Researcher: The target is urease accessory protein UreF from Rhodobacterales: MRTDSDLLILAQWFSPSYPLGSFAYSHGLETAIAAGRIDDADSLLAWLQDVLAHGTGLNDCILIRAAHACDDAAAAIGVDARARAFASSAERLAETLVQGGAFARTTAAIWGGTLPELTHPVAVGYAAGRMSLPLELTAQMYLQAFAGNLVSAAVRLVPLGQTEGQACLAALGPLVAQVVEKSRDMDLDDLASSAFLSDVAAMRHETLEHRIFRS

The starting minibinder is: MEELRGMQAALARSVRENRHQFTEEEFENFMRRLDDIHAEIMEALAIGDPEHMEAVDKELMARLYEVFKEVFDAQAKYYLRKYLEDLGGGSS

The two are predicted to dock like this:
Amino acid sequence: MRTDSDLLILAQWFSPSYPLGSFAYSHGLETAIAAGRIDDADSLLAWLQDVLAHGTGLNDCILIRAAHACDDAAAAIGVDARARAFASSAERLAETLVQGGAFARTTAAIWGGTLPELTHPVAVGYAAGRMSLPLELTAQMYLQAFAGNLVSAAVRLVPLGQTEGQACLAALGPLVAQVVEKSRDMDLDDLASSAFLSDVAAMRHETLEHRIFRS
Amino acid sequence: MEELRGMQAALARSVRENRHQFTEEEFENFMRRLDDIHAEIMEALAIGDPEHMEAVDKELMARLYEVFKEVFDAQAKYYLRKYLEDLGGGSS
């Protein structure tokens, strides 16, 4: 079935074994742990909810949707210029470009085609569009993997038990769906307002990385 | 008003630190508008009328957002130029 094949491709893309380079950006997790703001499963869950709903998670979904709609590489490069402007820091920009490049090389080697050098969410979205993979499923699985990677880091760093970490990830499922649904009404023109509101919220709470404070 | 001050200062610092991403005209425009917002913040604080400060805060936050949006657009243009130059300096 085409739907079954799509699922298997996406499961492979978002598997921990897919080659995205060795660099892992913590999105402020290490800082929050060091400050004592994350010390157990409940505080980790709350922090992950903020990152997904008010930070990187939502913005990456917007970028995935825009990239999925691109008809050619020139359009994808235009989307990526905005993705690079929104990167929360030079370190995050470097990481997402390494991840996107590795993703593109591996994906092109296996399924063919050419993918320009793009940030990770833009590379994923564009490749999914070129391969006619479902947009909504792509965004959901991307965001689930994003959360899973942060949970995996928290298990080591807090530390947490493996079962506690998996319980956190399971509890995030409804929010992942909500963030993907919210992004359906948003496009690149909304990205500036989304980023501005994220930076205001981060300044108020000091719980998320500030885009303009971390240049 | 605290958020407004913090956001204005942070955006001004970001524009200065990323000077290379902007044309001379863009940079001067952004800094002028940010300096104007700063001056209006200081004036409202000096007056100290809570009702006036609330109105000024709302107006200046909207103006600050417009500068933020234009800075973001200029940064996106910068990254597009860099990408095209890296592809081979004439293939654009």
């Amino acid at each position: 079935m085409r739907t079954d094949s799509d699922l298997l491709i996406l499961a492979q893309w978002f598997s921990p074994s897919y080659p995205l380079g060795s660099f892992a950006y913590s999105h402020g997790l290490e800082t929050a742990i060091a400050a004592g703001r994350i010390d157990d499963a409940d505080s980790l869950l709350a922090w992950l909810q903020d990152v997904l709903a008010h930070g990187t998670g939502l913005n990456d979904c917007i970028l995935i949707r825009a990239a999925h709609a691109c008809d050619d590489a020139a359009a994808a490069i235009g989307v990526d210029a905005r993705a690079r402007a929104f990167a929360s820091s030079a370190e995050r920009l470097a990481e997402t470009l390494v991840q996107g490049g590795a993703f593109a090389r591996t994906t092109a080697a296996i399924w063919g085609g050419t993918l320009p050098e793009l940030t990770h969410p833009v590379a994923v979205g564009y490749a999914a569009g070129r391969m006619s993979l479902p947009l909504e499923l792509t965004a959901q699985m991307y965001l689930q993997a994003f959360a899973g990677n942060l949970v995996s880091a928290a298990v080591r760093l807090v530390p947490l038990g493996q079962t506690e970490g998996q319980a956190c990830l399971a509890a995030l499922g409804p929010l992942v769906a909500q963030v993907v649904e919210k992004s359906r009404d948003m496009d690149l023109d909304d990205l500036a307002s989304s980023a501005f509101l994220s930076d205001v919220a981060a300044m108020r709470h000091e719980t998320l990385e500030h885009r303009i404070f971390r240049s | 008003m605290e958020e407004l001050r913090g956001m204005q200062a942070a955006l001004a610092r970001s524009v200065r630190e990323n000077r290379h991403q902007f044309t001379e005209e863009e940079f001067e425009n952004f800094m002028r508008r940010l300096d104007d917002i700063h001056a209006e913040i200081m004036e409202a604080l000096a007056i100290g009328d809570p009702e006036h400060m609330e109105a000024v805060d709302k107006e200046l936050m909207a103006r600050l957002y417009e500068v933020f949006k234009e800075v973001f657009d200029a940064q996106a243009k910068y990254y597009l130029r860099k990408y095209l130059e890296d592809l081979g300096g004439g293939s654009s």

Modeller: All structures and effects on binding described here are computed, not measured.

Researcher: What does changing the binder's Leu84 to Tyr do?

Modeller: It is expected to enhance affinity, and this design becomes the current lead. Leu84, on helix 3, has no lasting contact with the target, whereas the longer Tyr reaches target Ile77, plausibly covering its hydrophobic side chain. Binder Leu80 also settles against target Ala81.

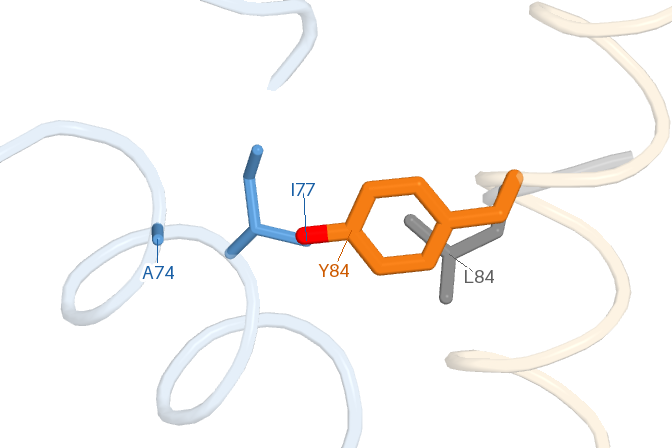
Leu84 to Tyr near target Ala74 and Ile77, with the old side chain gray, the new one orange and target residues blue. Here and below, any dashes link polar atoms that lie close in one sampled model; the text follows the consensus of the predictions, so the two can differ.

Researcher: And Met61 to Phe, on the same helix?

Modeller: Predicted binding is greatly reduced, so Met stays. Phe keeps the contact with target Phe196 and adds Val200, but binder Met7 loses target Asp199 and binder Leu64 loses Phe196. The rigid ring may displace neighbours that flexible Met accommodates.

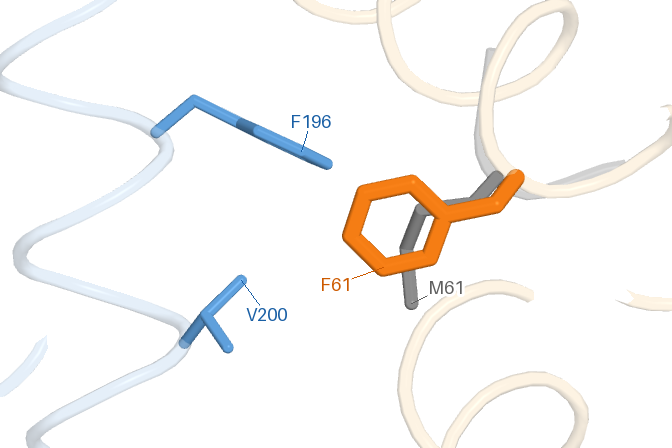
Met61 to Phe, with target Phe196 and Val200.

Researcher: What about Phe72 to Lys, midway along helix 3?

Modeller: The calculation favors it, and it joins the current lead. Lys lies against target Ala85 and Phe86 as Phe does, while its amino group adds a hydrogen bond to the Ala85 backbone, a likely source of the gain. Binder Tyr65 also gains a hydrogen bond to the target's Ser193 backbone, and binder Phe68 meets Phe86.

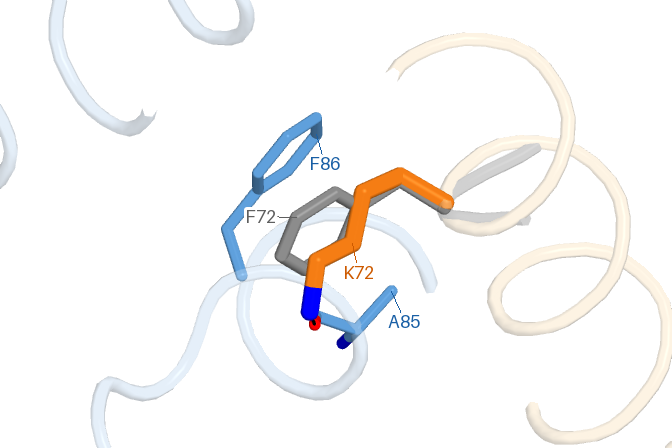
Phe72 to Lys, with target Ala85 and Phe86.

Researcher: How does Tyr65 to His fare?

Modeller: Predicted binding is essentially unchanged, and Tyr stays. The smaller ring still touches target Ser193 and Phe196 but gives up Ala192 and the backbone hydrogen bond, suggesting that these are dispensable. Elsewhere, binder Glu2 gains target Thr207, while binder Leu80 loses target Ala81.

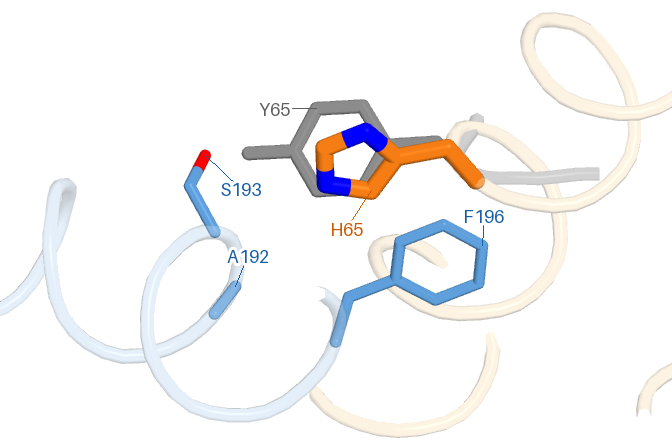
Tyr65 to His beside target Ala192, Ser193 and Phe196.

Researcher: Tyr83 to Val, toward the end of helix 3?

Modeller: The modelled interaction is about as strong, so the current lead stands. Both side chains touch target Ile77, which a small hydrophobic group apparently covers adequately.

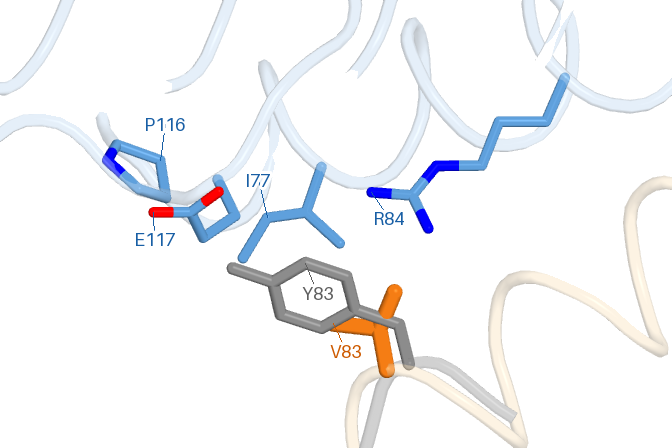
Tyr83 to Val, with target Ile77, Arg84, Pro116 and Glu117.

Researcher: What if Tyr65 to Phe is combined with Phe68 to Val?

Modeller: The pair is expected to reduce affinity and is dropped. Phe65 preserves the ring contacts but has no hydroxyl to bond with target Ser193. Val68 retains target Phe196 while losing Phe86, Ala192 and Ala195. Since His65 manages without the hydrogen bond, the shrinkage at 68 is the likelier cause, though it is not isolated.

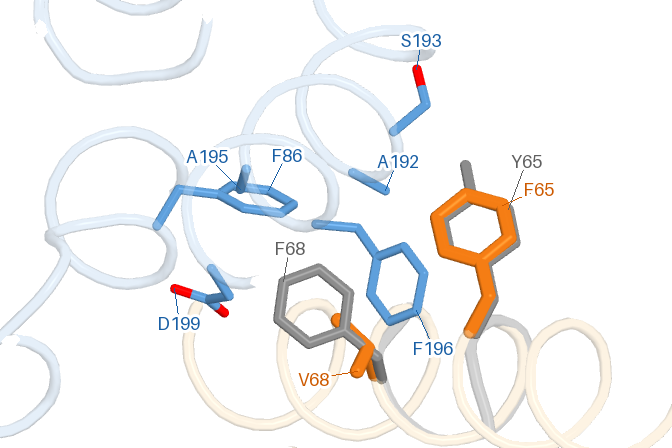
Tyr65 to Phe and Phe68 to Val among target Phe86, Ala192, Ser193, Ala195 and Phe196.

Researcher: And Tyr65 to Gln with Phe68 to Tyr?

Modeller: Predicted binding is about the same, and neither is kept. Gln65 touches only target Phe196. Tyr68 holds target Phe86, Ala195 and Phe196, trades Ala192 for Phe213, and hydrogen bonds to Asp199. Binder Leu80 loses target Ala81. Gains and losses may cancel.

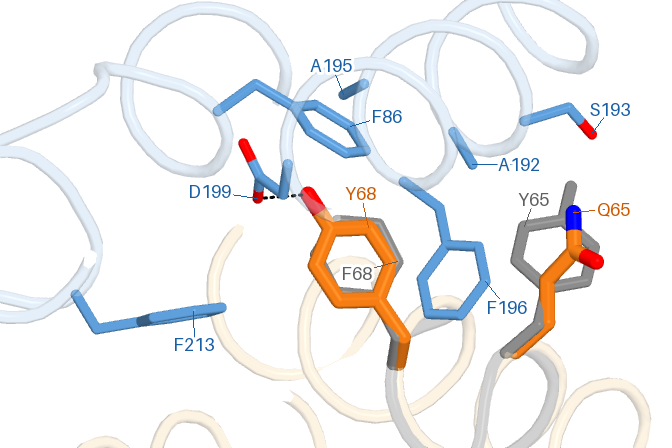
Tyr65 to Gln and Phe68 to Tyr, with target Phe86, Ser193, Phe196, Asp199 and Phe213.

Researcher: What comes of Glu3 to Val, on helix 1, together with Tyr84 to Trp?

Modeller: The modelled interaction gets stronger, and both enter the current lead. Val3 gives up Glu's salt bridge to target Arg204 but still rests against that residue and adds Met203. Trp84 touches target Ile77 as Tyr does, and binder Glu2 gains target Thr207. Hydrophobic contact may be worth more here than the charge pair, but either change could contribute.

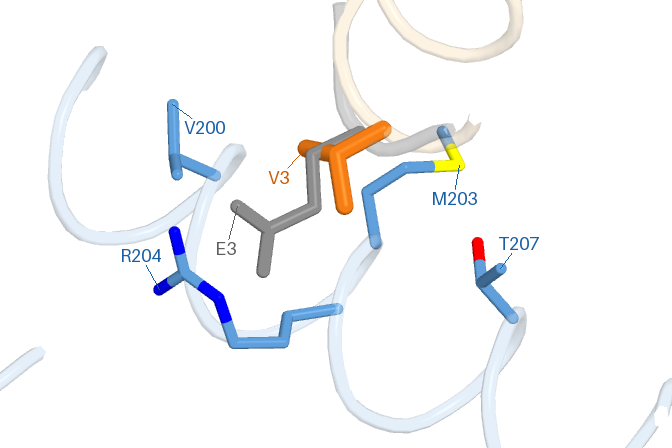
Glu3 to Val facing target Val200, Met203, Arg204 and Thr207.

Researcher: How about Lys69 to Tyr with Lys72 to Arg?

Modeller: The calculation strongly disfavors this design, so both lysines stay. Position 69 still meets target Ala192, and 72 still meets target Phe86, but the hydrogen bond to the Ala85 backbone disappears. Binder Tyr65, Leu64 and Tyr79 also lose target Ala192, Phe196 and Leu93, respectively. The bulkier pair may shift helix 3, though neither change can be blamed alone.

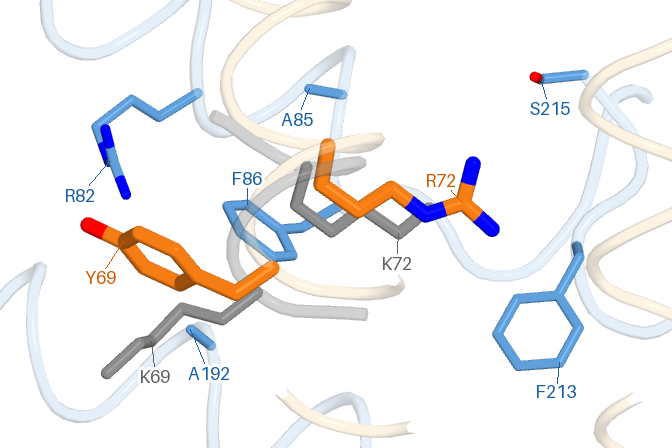
Lys69 to Tyr and Lys72 to Arg near target Ala85, Phe86 and Ala192.

Researcher: Val3 to Trp alongside Met61 to Tyr?

Modeller: Predicted binding is reduced, and both are set aside. Trp3 keeps target Arg204 but exchanges Met203 for Val200, Tyr61 stays on target Phe196, and binder Glu2 loses target Thr207. As with Phe61, a ring may fit poorly there, although Trp3 could also be responsible.

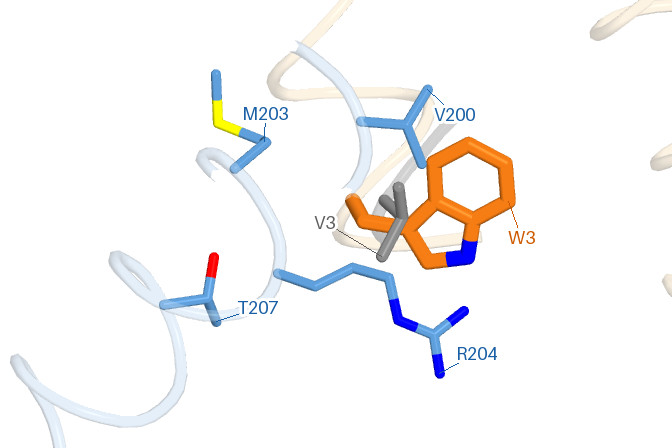
Val3 to Trp, with target Val200, Met203, Arg204 and Thr207.

Researcher: What does Ala76 to Val do on helix 3?

Modeller: The modelled interaction gets weaker, so Ala stays. Either residue sits against target Ala81 and Arg82, but with Val the salt bridge from binder Asp73 to Arg82 is lost. The branched side chain probably crowds a close approach between the helices.

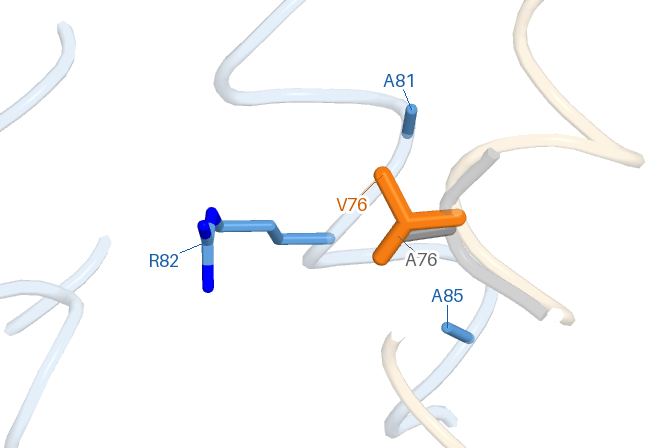
Ala76 to Val beside target Ala81, Arg82 and Ala85.

Researcher: And Glu2 to Trp with Tyr83 to Ile?

Modeller: Expected affinity hardly moves, and the current lead stands. Trp2 keeps target Thr207 but cannot form Glu's salt bridge to target Arg211. Ile83 keeps target Ile77 and adds the target's Ala81 and Arg84. The effects may offset each other, or both may be small.

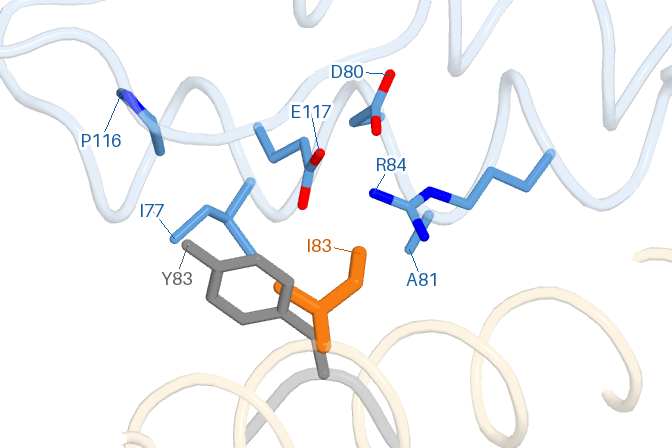
Tyr83 to Ile, with target Ile77, Asp80, Ala81 and Arg84.

Researcher: What about Leu64 to Tyr?

Modeller: It is disfavored by the calculation and is not kept. Tyr touches target Phe196 as Leu does, but binder Phe68, a helical turn away, loses that contact, and binder Glu2 loses target Thr207. The added ring may compete for room around Phe196.

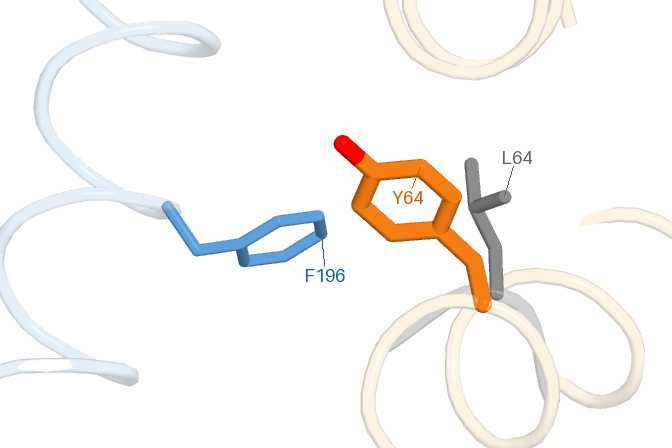
Leu64 to Tyr next to target Phe196.

Researcher: What happens with Trp84 to Leu, the starting residue?

Modeller: Predicted binding is roughly unchanged, and Trp stays. Leu loses target Ile77 and finds no stable partner. The contacts do not explain why this costs so little when Leu84 to Tyr helps in the starting design. It hints that Val3 supplies the gain when paired with Trp84.

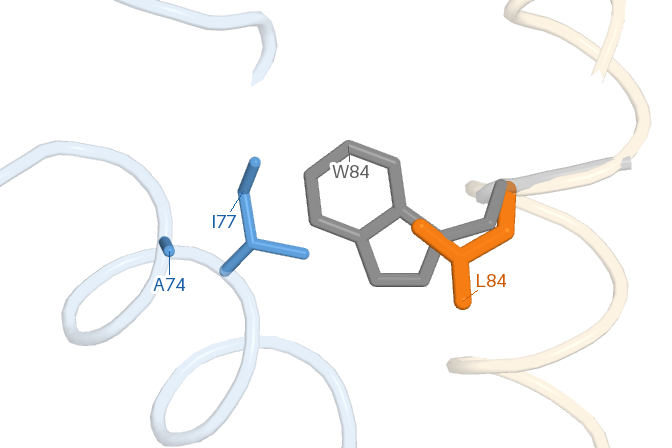
Trp84 to Leu near target Ala74 and Ile77.

Researcher: And Leu80 to Phe, one turn away?

Modeller: The calculation has no clear preference, so Leu remains. Phe keeps target Ile77 and extends to Gly78, but the extra coverage seems to add little.

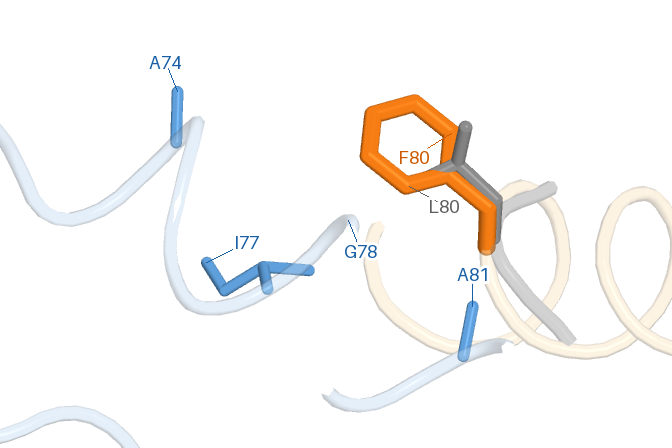
Leu80 to Phe, with target Ala74, Ile77, Gly78 and Ala81.

Researcher: How does Phe68 to Leu with Lys72 to Phe fare?

Modeller: It is expected to reduce affinity sharply and is rejected. In the current lead, Phe68 nestles among target Phe86, Ala192, Ala195 and Phe196, and Lys72 bonds to the target's Ala85 backbone. The altered binder cannot be placed reliably, so its contacts are unknown. Removing both the ring at 68 and the amino group at 72 may unseat helix 3.

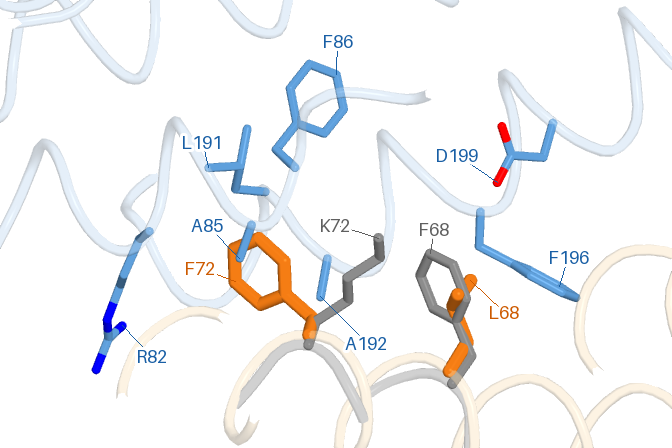
Phe68 to Leu and Lys72 to Phe, with target Ala85, Phe86, Ala192 and Phe196.

Researcher: Which design is best overall?

Modeller: The one carrying Glu3 to Val, Phe72 to Lys and Leu84 to Trp: MEVLRGMQAALARSVRENRHQFTEEEFENFMRRLDDIHAEIMEALAIGDPEHMEAVDKELMARLYEVFKEVKDAQAKYYLRKYWEDLGGGSS

Its predicted binding is greatly improved over the start, and its interface is modelled with confidence.

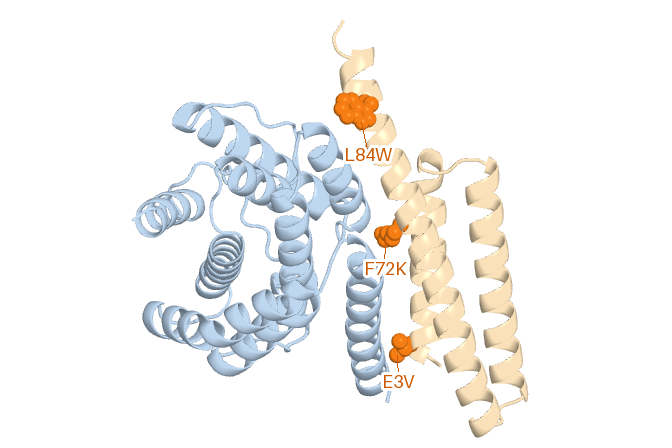
The whole complex, with the target pale blue, the binder pale orange and side chains that differ from the start as orange spheres.

Researcher: What does this target want from a binder?

Modeller: The predictions favor a close hydrophobic fit around target Phe196, supplied by binder Met7, Met61, Leu64, Tyr65 and Phe68, with an aromatic ring apparently important at 68. Further along helix 3, they favor Lys72 bonding to the target's Ala85 backbone, and a small Ala76 that leaves binder Asp73 paired with target Arg82. On helix 1, a compact hydrophobic residue at 3 seems to suit target Met203 and Arg204.

Binder position 65 tolerates some variation, and 80, 83 and 84, around target Ile77, accept hydrophobic side chains of different sizes. The predictions argue against rings at 61 or 64, extra bulk at 76, Tyr69 paired with Arg72, and combinations that put a smaller aliphatic residue at 68. A larger side chain is best judged by the contacts its neighbours lose as well as those it makes.